# Designing an antibody against thymidylate kinase

The target is thymidylate kinase (dtmk-1) from Caenorhabditis elegans, an enzyme that phosphorylates dTMP to supply DNA synthesis.

Target sequence: MATDQKRGLLIVFEGLDRSGKSTQAKRLVESINKKSTESGDASSSPSAVLQAFPDRSSSIGKLIDQYLRKEIDMDEHALHLLFSADRFSKNQMIRDNIAKGIDVICDRYCYSGVAYSLAKGLPEQWVRSSDVGLPKPDAVLFFDVSPEVAAQRGGFGEERLETATIQQKVAAVMPTLRDDAYWKTVNADGDLDSVEKNVFRIYENLDREKPFESLEKI

The binder is an antibody Fv, numbered sequentially along each chain, which starts as: VH: QITLKESGPTLVKPTQTLTLTCTVSGFSLSTYGVHWIRQPPGKALEWLGVIYSGGSTDYNAAFMSRLTITKDNSKNQVVLTMNNMDPVDTATYYCARKGYYGWGSYFDYWGQGTLVTVSS VL: DIQMTQSPSSLSASVGDRVTITCKASQDIYDYVAWYQQKPGKAPKLLIYDASNLETGVPDRFSGSGYGTDFTFTISSLQPEDIATYFCQQYDNYPLTFGQGTKLEIK

Predicted starting complex, target first:
Amino acid sequence: MATDQKRGLLIVFEGLDRSGKSTQAKRLVESINKKSTESGDASSSPSAVLQAFPDRSSSIGKLIDQYLRKEIDMDEHALHLLFSADRFSKNQMIRDNIAKGIDVICDRYCYSGVAYSLAKGLPEQWVRSSDVGLPKPDAVLFFDVSPEVAAQRGGFGEERLETATIQQKVAAVMPTLRDDAYWKTVNADGDLDSVEKNVFRIYENLDREKPFESLEKI
Amino acid sequence: QITLKESGPTLVKPTQTLTLTCTVSGFSLSTYGVHWIRQPPGKALEWLGVIYSGGSTDYNAAFMSRLTITKDNSKNQVVLTMNNMDPVDTATYYCARKGYYGWGSYFDYWGQGTLVTVSS
Amino acid sequence: DIQMTQSPSSLSASVGDRVTITCKASQDIYDYVAWYQQKPGKAPKLLIYDASNLETGVPDRFSGSGYGTDFTFTISSLQPEDIATYFCQQYDNYPLTFGQGTKLEIK
Repeated sequence: MATDQKRGLLIVFEGLDRSGKSTQAKRLVESINKKSTESGDASSSPSAVLQAFPDRSSSIGKLIDQYLRKEIDMDEHALHLLFSADRFSKNQMIRDNIAKGIDVICDRYCYSGVAYSLAKGLPEQWVRSSDVGLPKPDAVLFFDVSPEVAAQRGGFGEERLETATIQQKVAAVMPTLRDDAYWKTVNADGDLDSVEKNVFRIYENLDREKPFESLEKI
Repeated sequence: QITLKESGPTLVKPTQTLTLTCTVSGFSLSTYGVHWIRQPPGKALEWLGVIYSGGSTDYNAAFMSRLTITKDNSKNQVVLTMNNMDPVDTATYYCARKGYYGWGSYFDYWGQGTLVTVSS
Repeated sequence: DIQMTQSPSSLSASVGDRVTITCKASQDIYDYVAWYQQKPGKAPKLLIYDASNLETGVPDRFSGSGYGTDFTFTISSLQPEDIATYFCQQYDNYPLTFGQGTKLEIK
């Protein structure tokens, strides 16, 4: 049965490690759901959900997690395809939430997958092709943090992809993936509260005039 | 270092098509979108449209029926085509680069501009 | 369309004076305002974005403030090289729109 309700938005958070992106993704979902409750929505459904990639709790994501924690090795092409498979395993969930008017906030997406594989030297055409058919985000919020500020934050160096060399190569690749029609660069050098305010302003200004159109594909 | 430069005719007759080229240097069109803005003599600036780094476009509704923006990333060129020119279209035409942060719809670098006069 | 009403339209001041220019938006545009300097015969130059962020390389005598509908641009101590037209621009929604400008002259 057709509905008159606007669809939800697919919003992707991307950025280097220590950019504050994951914290901001959680805060945005909480803010959206808090405002929905305050406006008197009696629905038991959330207005927004968070989806991290890789999803380390899924069957595919557990295998990726073992690689990241240095418990297993695997071919770099195989790893790239596992990251892509992890995203496709959530494809229907994303589409279903969007159709119900629920925003989906992704903490990383195919842009991370492409950037890391290119940083490892995998062929560009091949790397870009595996995610074709995923839903195209309505916006990508790219968290740009200076090296000085990133260095002062914790949680660095424990996993396989957290070396300075890999992070430097990823930092050089990420700008090449940008499309400023739907990528919005967030200055992540500020404190978490000021960045949160900027993120929510970007969210409020996203164009919702497309609720009756199908979500585009990459 | 970062430059934009408009080129094309300075005099156009009514009903003719205007074609202006913006040549950029010091940045990649695959990374930054480019906007076209004009300034009629003695009047405020008017935004015409944009071509984004991925190749999609947005146009000011007042001009969209006669406005096309295209680009060639390998030549570092963005092209404005405006049909059915009228004397009220007399203005200095600028190309400008979208800023990096936020929505990036403010303009951190501008070309020097080119005056286009539309008269019989 | 969002209208940007700028005042004053012209201003004359002495070197060392504090100069203030305002823009009022016809609707809430949060802090999505930029300020430009346009010297005679030259292209606009970005000074401030997001209402208050100083662009790299711009002297700190320039500042901006505001949120919502009312925005202020200030030169704390006017210098001879600041002769120009100054204007605001909103980027909350398309079409992007500009103030009509303030022509600044030095006595």

The target site comprises a charged loop (Arg178 to Ala181), strands carrying Asp144 and Lys184 to Asn187, and helical stretches around Pro175 and Arg201. The heavy chain initially covers the loop and strands, while the light chain meets Arg201. All structures and binding effects here are predicted by computation, not measured in a laboratory.

## Heavy-chain T31S and light-chain N53R

What comes of pairing a smaller hydroxyl side chain with a new arginine? This mutant is predicted to weaken binding, so the starting design remains the baseline. Heavy-chain residue 31, in CDR-H1, keeps its backbone hydrogen bond to target Arg178, and light-chain Arg53, in CDR-L2, only grazes target Asn198. These contacts do not explain the decline.

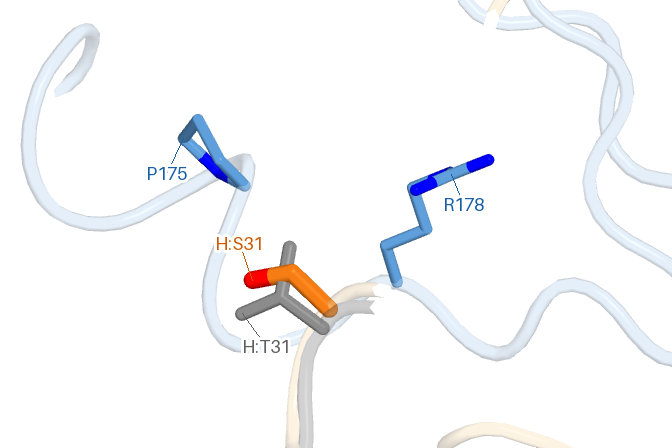
Heavy-chain T31S beside target Pro175 and Arg178, with the old side chain gray, the new one orange and target residues blue. Each close-up shows one of several predicted models, with close polar atoms joined by dashes; the description keeps to bonds found in a majority of the models.

## Heavy-chain T31Y

How does an aromatic ring fare here? It is predicted to be probably damaging, and is dropped. The tyrosine keeps the backbone bond to target Arg178 and adds packing against Pro175 and Thr176, which suggests that extra contact need not mean a better fit.

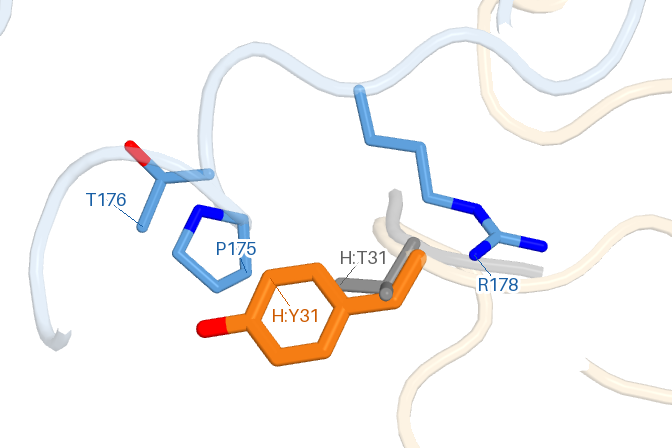
Heavy-chain T31Y with target Pro175, Thr176 and Arg178.

## Heavy-chain T31S and S105D, light-chain N53R and Y91H

What if the first pair returns with an aspartate in CDR-H3 and a histidine in CDR-L3? The combination is predicted to strengthen binding greatly, and all four mutations enter the baseline.

Heavy-chain Ser31 keeps the backbone bond to target Arg178, while light-chain Arg53, longer than asparagine, now hydrogen-bonds to target Asn198. Heavy-chain 105 and light-chain 91 make no lasting target contact before or after. Since the first pair alone fares worse, one or both additions appear to matter, perhaps by adjusting how the loops sit.

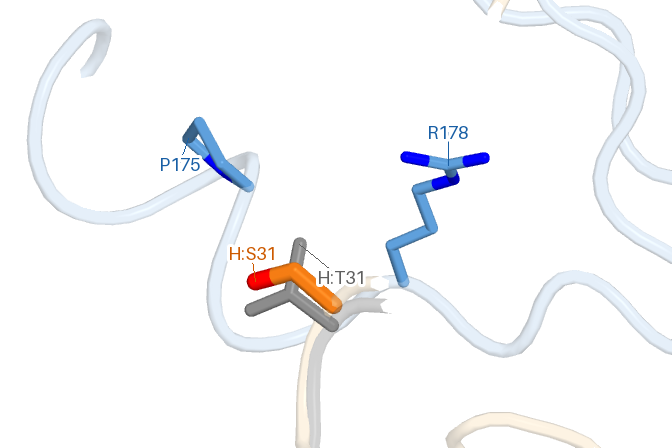
Heavy-chain T31S with target Pro175 and Arg178.

## Light-chain N93S

Does a shorter polar residue in CDR-L3 matter? The mutation is predicted to be tolerated, without gain, and the baseline stands. A glancing contact with target Glu209 disappears, while light-chain Tyr30 gains a hydrogen bond to target Arg208.

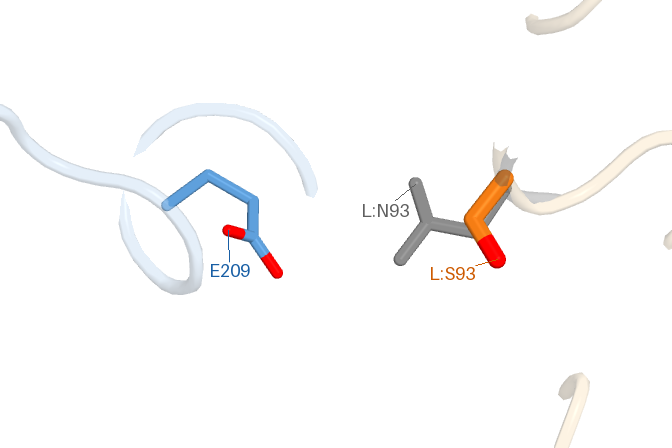
Light-chain N93S with target Glu209.

## Heavy-chain D58R and light-chain D92N

What follows from replacing two aspartates? The pair is predicted to be advantageous and is carried forward. Light-chain residue 92, in CDR-L3, trades a salt bridge with target Arg208 for a hydrogen bond to Asn205, a natural partner for a neutral amide. Heavy-chain residue 58, in CDR-H2, has no stable target contact in either form.

Meanwhile, heavy-chain Lys98 loses a hydrogen bond to the backbone of target Asp180, but also no longer sits near target Lys184. Reduced repulsion may help, though neither mutation can be credited alone.

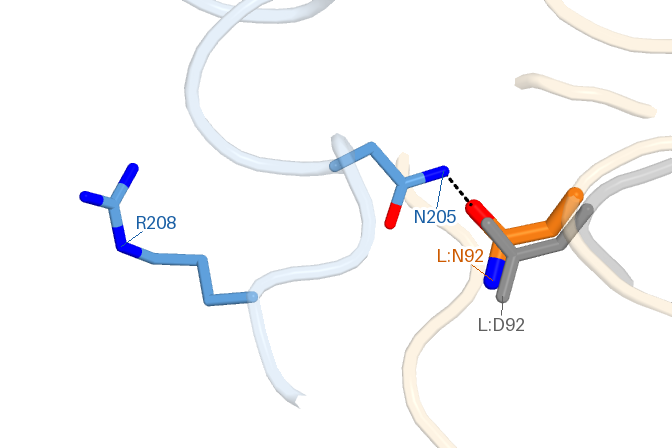
Light-chain D92N with target Asn205 and Arg208.

## Heavy-chain G102N and light-chain L96W

What do larger side chains in CDR-H3 and CDR-L3 do? Predicted binding is essentially unchanged, and neither is kept. Heavy-chain Asn102 preserves glycine's backbone-to-backbone hydrogen bond with target Thr185 and adds a bond to Asn198. That addition may merely replace a bond to water. Light-chain 96 does not engage the target either way.

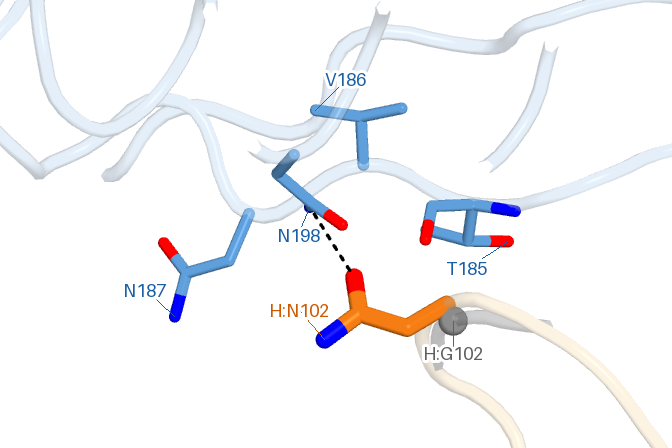
Heavy-chain G102N with target Thr185, Val186, Asn187 and Asn198.

## Heavy-chain Y100W, Y101Q and W103T

What happens when one CDR-H3 aromatic grows and two become smaller polar residues? This mutant is predicted to be damaging, so the baseline stays.

Heavy-chain Trp100 spreads over target Arg178 to Asp180 and Trp183, retaining its backbone bond to Thr185. Heavy-chain Gln101 only brushes target Thr185, giving up tyrosine's hydrogen bond to Asp144 and its packing along Thr185 to Asn187. Heavy-chain Thr103 bonds to the backbone of target Thr185 and still meets Ile202, but loses Lys184, Asn205 and Leu206.

The backbone bonds from heavy-chain Ser31 and Gly102 also vanish, while heavy-chain Tyr32 and light-chain Tyr30 gain contacts. Lost aromatic coverage is a plausible cause, but the mutations are not tested separately.

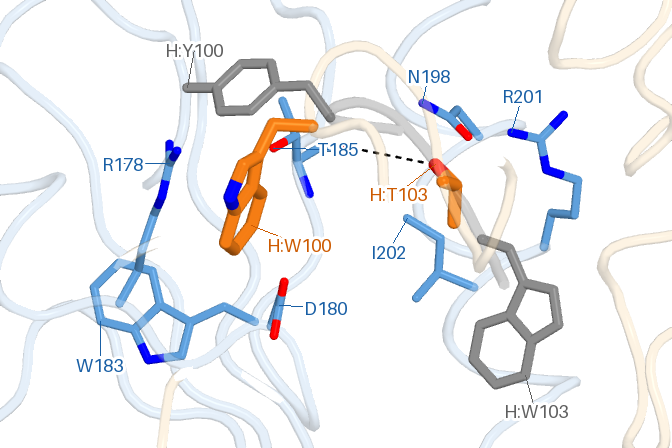
Heavy-chain Y100W and W103T with target Arg178, Asp180, Trp183, Thr185, Asn198, Arg201 and Ile202.

## Light-chain N93K

How does a positive charge fare at this CDR-L3 position? It is predicted to be neutral and is not adopted. The lysine skims target Asn205, and light-chain Asp31, Tyr32 and Tyr67 gain packing against target Arg201, without evident benefit.

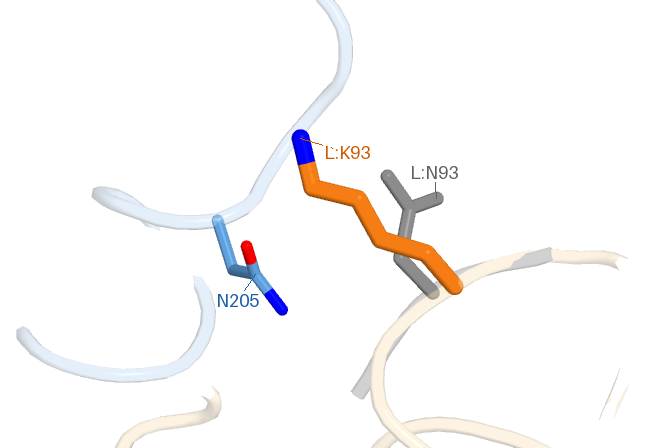
Light-chain N93K with target Asn205.

## Light-chain R53N

What does restoring the original asparagine do? The reversion is predicted to be tolerated, though the baseline keeps arginine. Its contact with target Asn198 is by now marginal, so there is probably little to lose. Elsewhere, light-chain Tyr67 settles against target Arg201, and heavy-chain Ser31 loses its backbone bond to target Arg178.

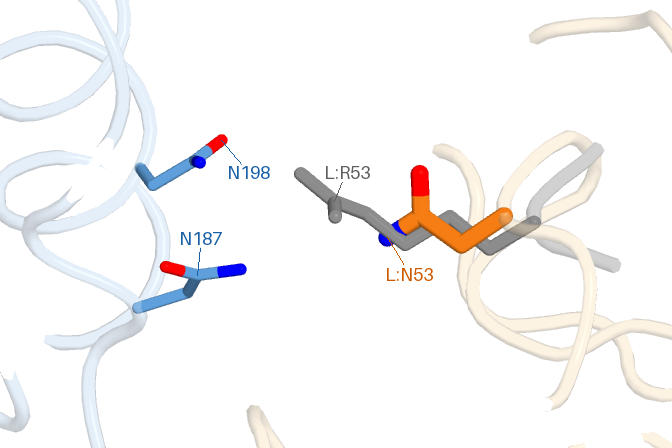
Light-chain R53N with target Asn187 and Asn198.

## Heavy-chain S31D and H35N, light-chain L96W

How do two CDR-H1 mutations combine with the CDR-L3 tryptophan? Together they are predicted to strengthen binding, and all three join the baseline. Heavy-chain Asp31 keeps the backbone bond to target Arg178, and light-chain Tyr30 gains packing against target Arg201. Heavy-chain 35 and light-chain 96 still lack persistent target contacts.

An acid might suit the nearby arginine, but no salt bridge appears. The other two mutations may act through packing within the antibody; the contacts leave the cause open.

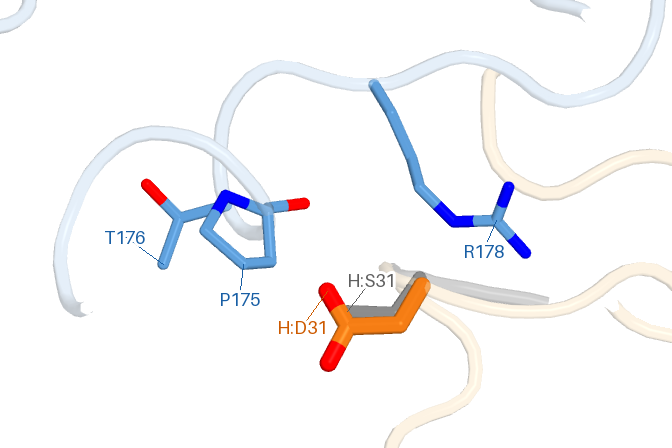
Heavy-chain S31D with target Pro175, Thr176 and Arg178.

## Heavy-chain R58N, light-chain N93S and R53N

What is the effect of removing two arginines and shortening an asparagine? Predicted binding stays level, and the baseline is retained. None of these positions holds a target contact before or after, which suggests that neither arginine is essential here.

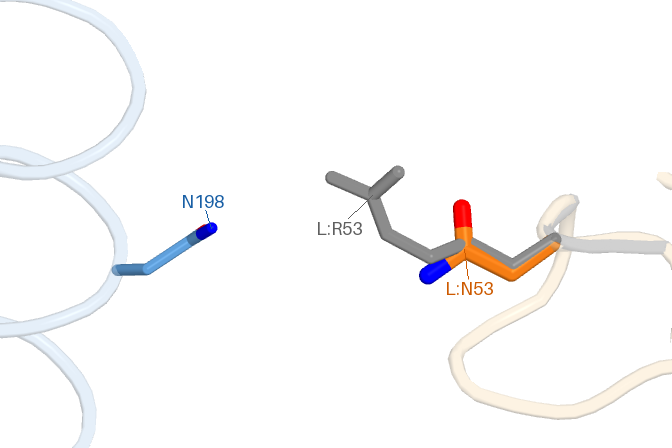
Light-chain R53N with target Asn198.

## Heavy-chain D31S, light-chain R53N and N93K

What if serine and asparagine return alongside a CDR-L3 lysine? The set is predicted to be tolerated, but does not displace the baseline. Heavy-chain Ser31 keeps the bond to target Arg178 and adds one to the backbone of Pro175. Neither mutated light-chain residue engages the target. Light-chain Tyr30 and Tyr32 gain packing against target Asn205 and Arg201 respectively, while heavy-chain Tyr101 loses its packing against target Asp144.

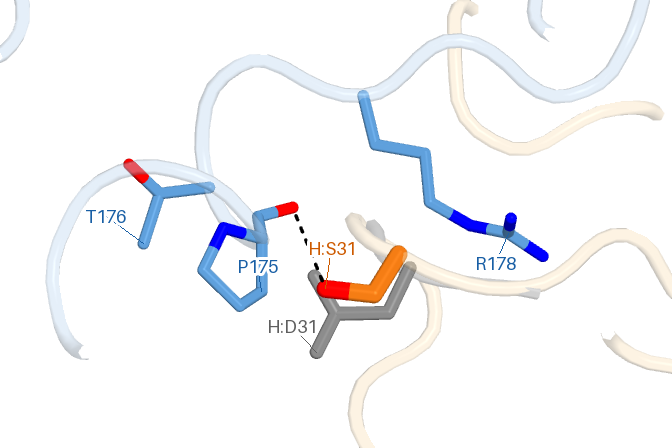
Heavy-chain D31S with target Pro175, Thr176 and Arg178.

## Heavy-chain D31S, light-chain R53N and N93D

Does the answer differ with aspartate at light-chain 93? Again the prediction is neutral, and the baseline holds. Heavy-chain Ser31 makes the same bonds to target Pro175 and Arg178, and both light-chain positions remain unengaged. Charge at light-chain 93 seems unimportant, and heavy-chain Asp31 appears replaceable.

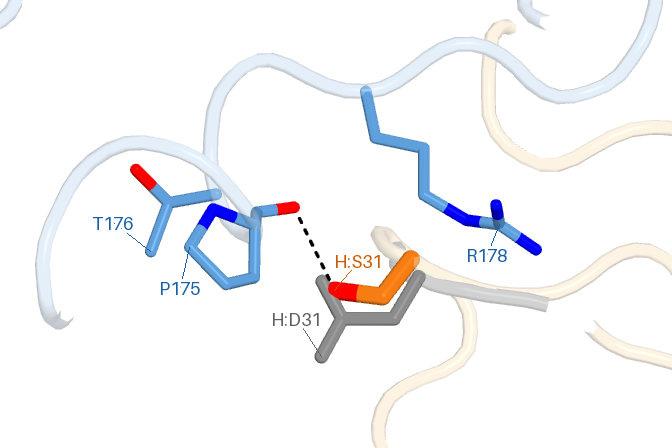
Heavy-chain D31S beside target Pro175, Thr176 and Arg178.

## Light-chain D31Y

What comes of exchanging an acid for a ring in CDR-L1? The swap is predicted to make little difference and is not kept. A salt bridge with target Arg201 gives way to packing against that arginine and a hydrogen bond to Asn198, possibly an even trade. Light-chain Tyr32 also meets target Arg201, and the backbone of heavy-chain Gly54 bonds to target Lys217.

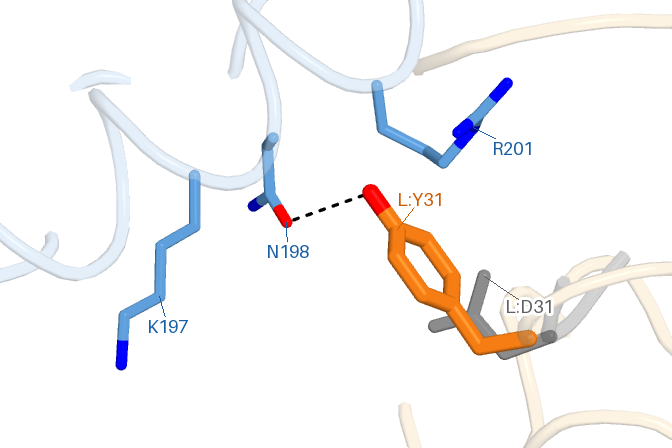
Light-chain D31Y with target Lys197, Asn198 and Arg201.

## The resulting design

The best design carries heavy-chain T31D, H35N, D58R and S105D with light-chain N53R, Y91H, D92N and L96W. It is predicted to bind far more strongly than the start, and its interface is modelled with confidence.

Final sequence: VH: QITLKESGPTLVKPTQTLTLTCTVSGFSLSDYGVNWIRQPPGKALEWLGVIYSGGSTRYNAAFMSRLTITKDNSKNQVVLTMNNMDPVDTATYYCARKGYYGWGDYFDYWGQGTLVTVSS VL: DIQMTQSPSSLSASVGDRVTITCKASQDIYDYVAWYQQKPGKAPKLLIYDASRLETGVPDRFSGSGYGTDFTFTISSLQPEDIATYFCQQHNNYPWTFGQGTKLEIK

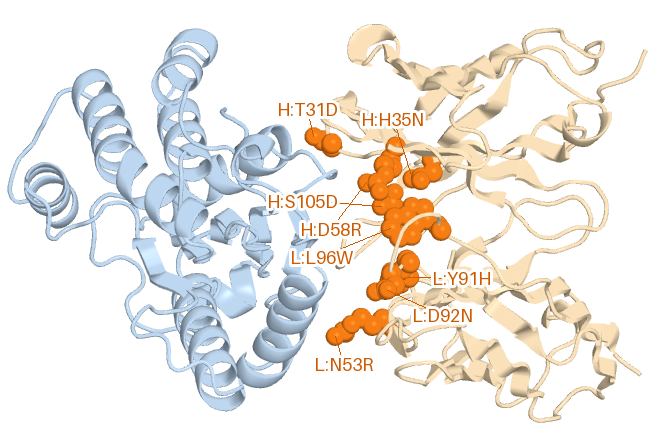
The final complex, with the target pale blue, the binder pale orange and side chains that differ from the start as orange spheres.

## What this target wants from a binder

The predictions favor an aromatic CDR-H3. Heavy-chain Tyr100 lies against target Arg178 and Thr185, heavy-chain Tyr101 follows the strand and bonds to target Asp144, and heavy-chain Trp103 covers target Lys184, Ile202, Asn205 and Leu206. Between them, heavy-chain 102 pairs with the backbone of target Thr185, as either glycine or asparagine.

At the target's Arg178 to Ala181 loop, the favored designs use hydrogen bonds from small residues: heavy-chain Gly33, Ser53, Gly54 and an aspartate or serine at 31. Heavy-chain Tyr52 and Lys98 add packing. Of these, only position 31 is varied.

Along the helix, target Arg201 accepts light-chain Tyr30 with either aspartate or tyrosine at light-chain 31, and target Asn205 pairs with light-chain Asn92. Positions without direct contact also deserve attention, since every advantageous combination includes at least one.

The predictions argue against replacing the three CDR-H3 aromatics together, probably against tyrosine at heavy-chain 31, and against assuming that an extra contact at the rim improves a design.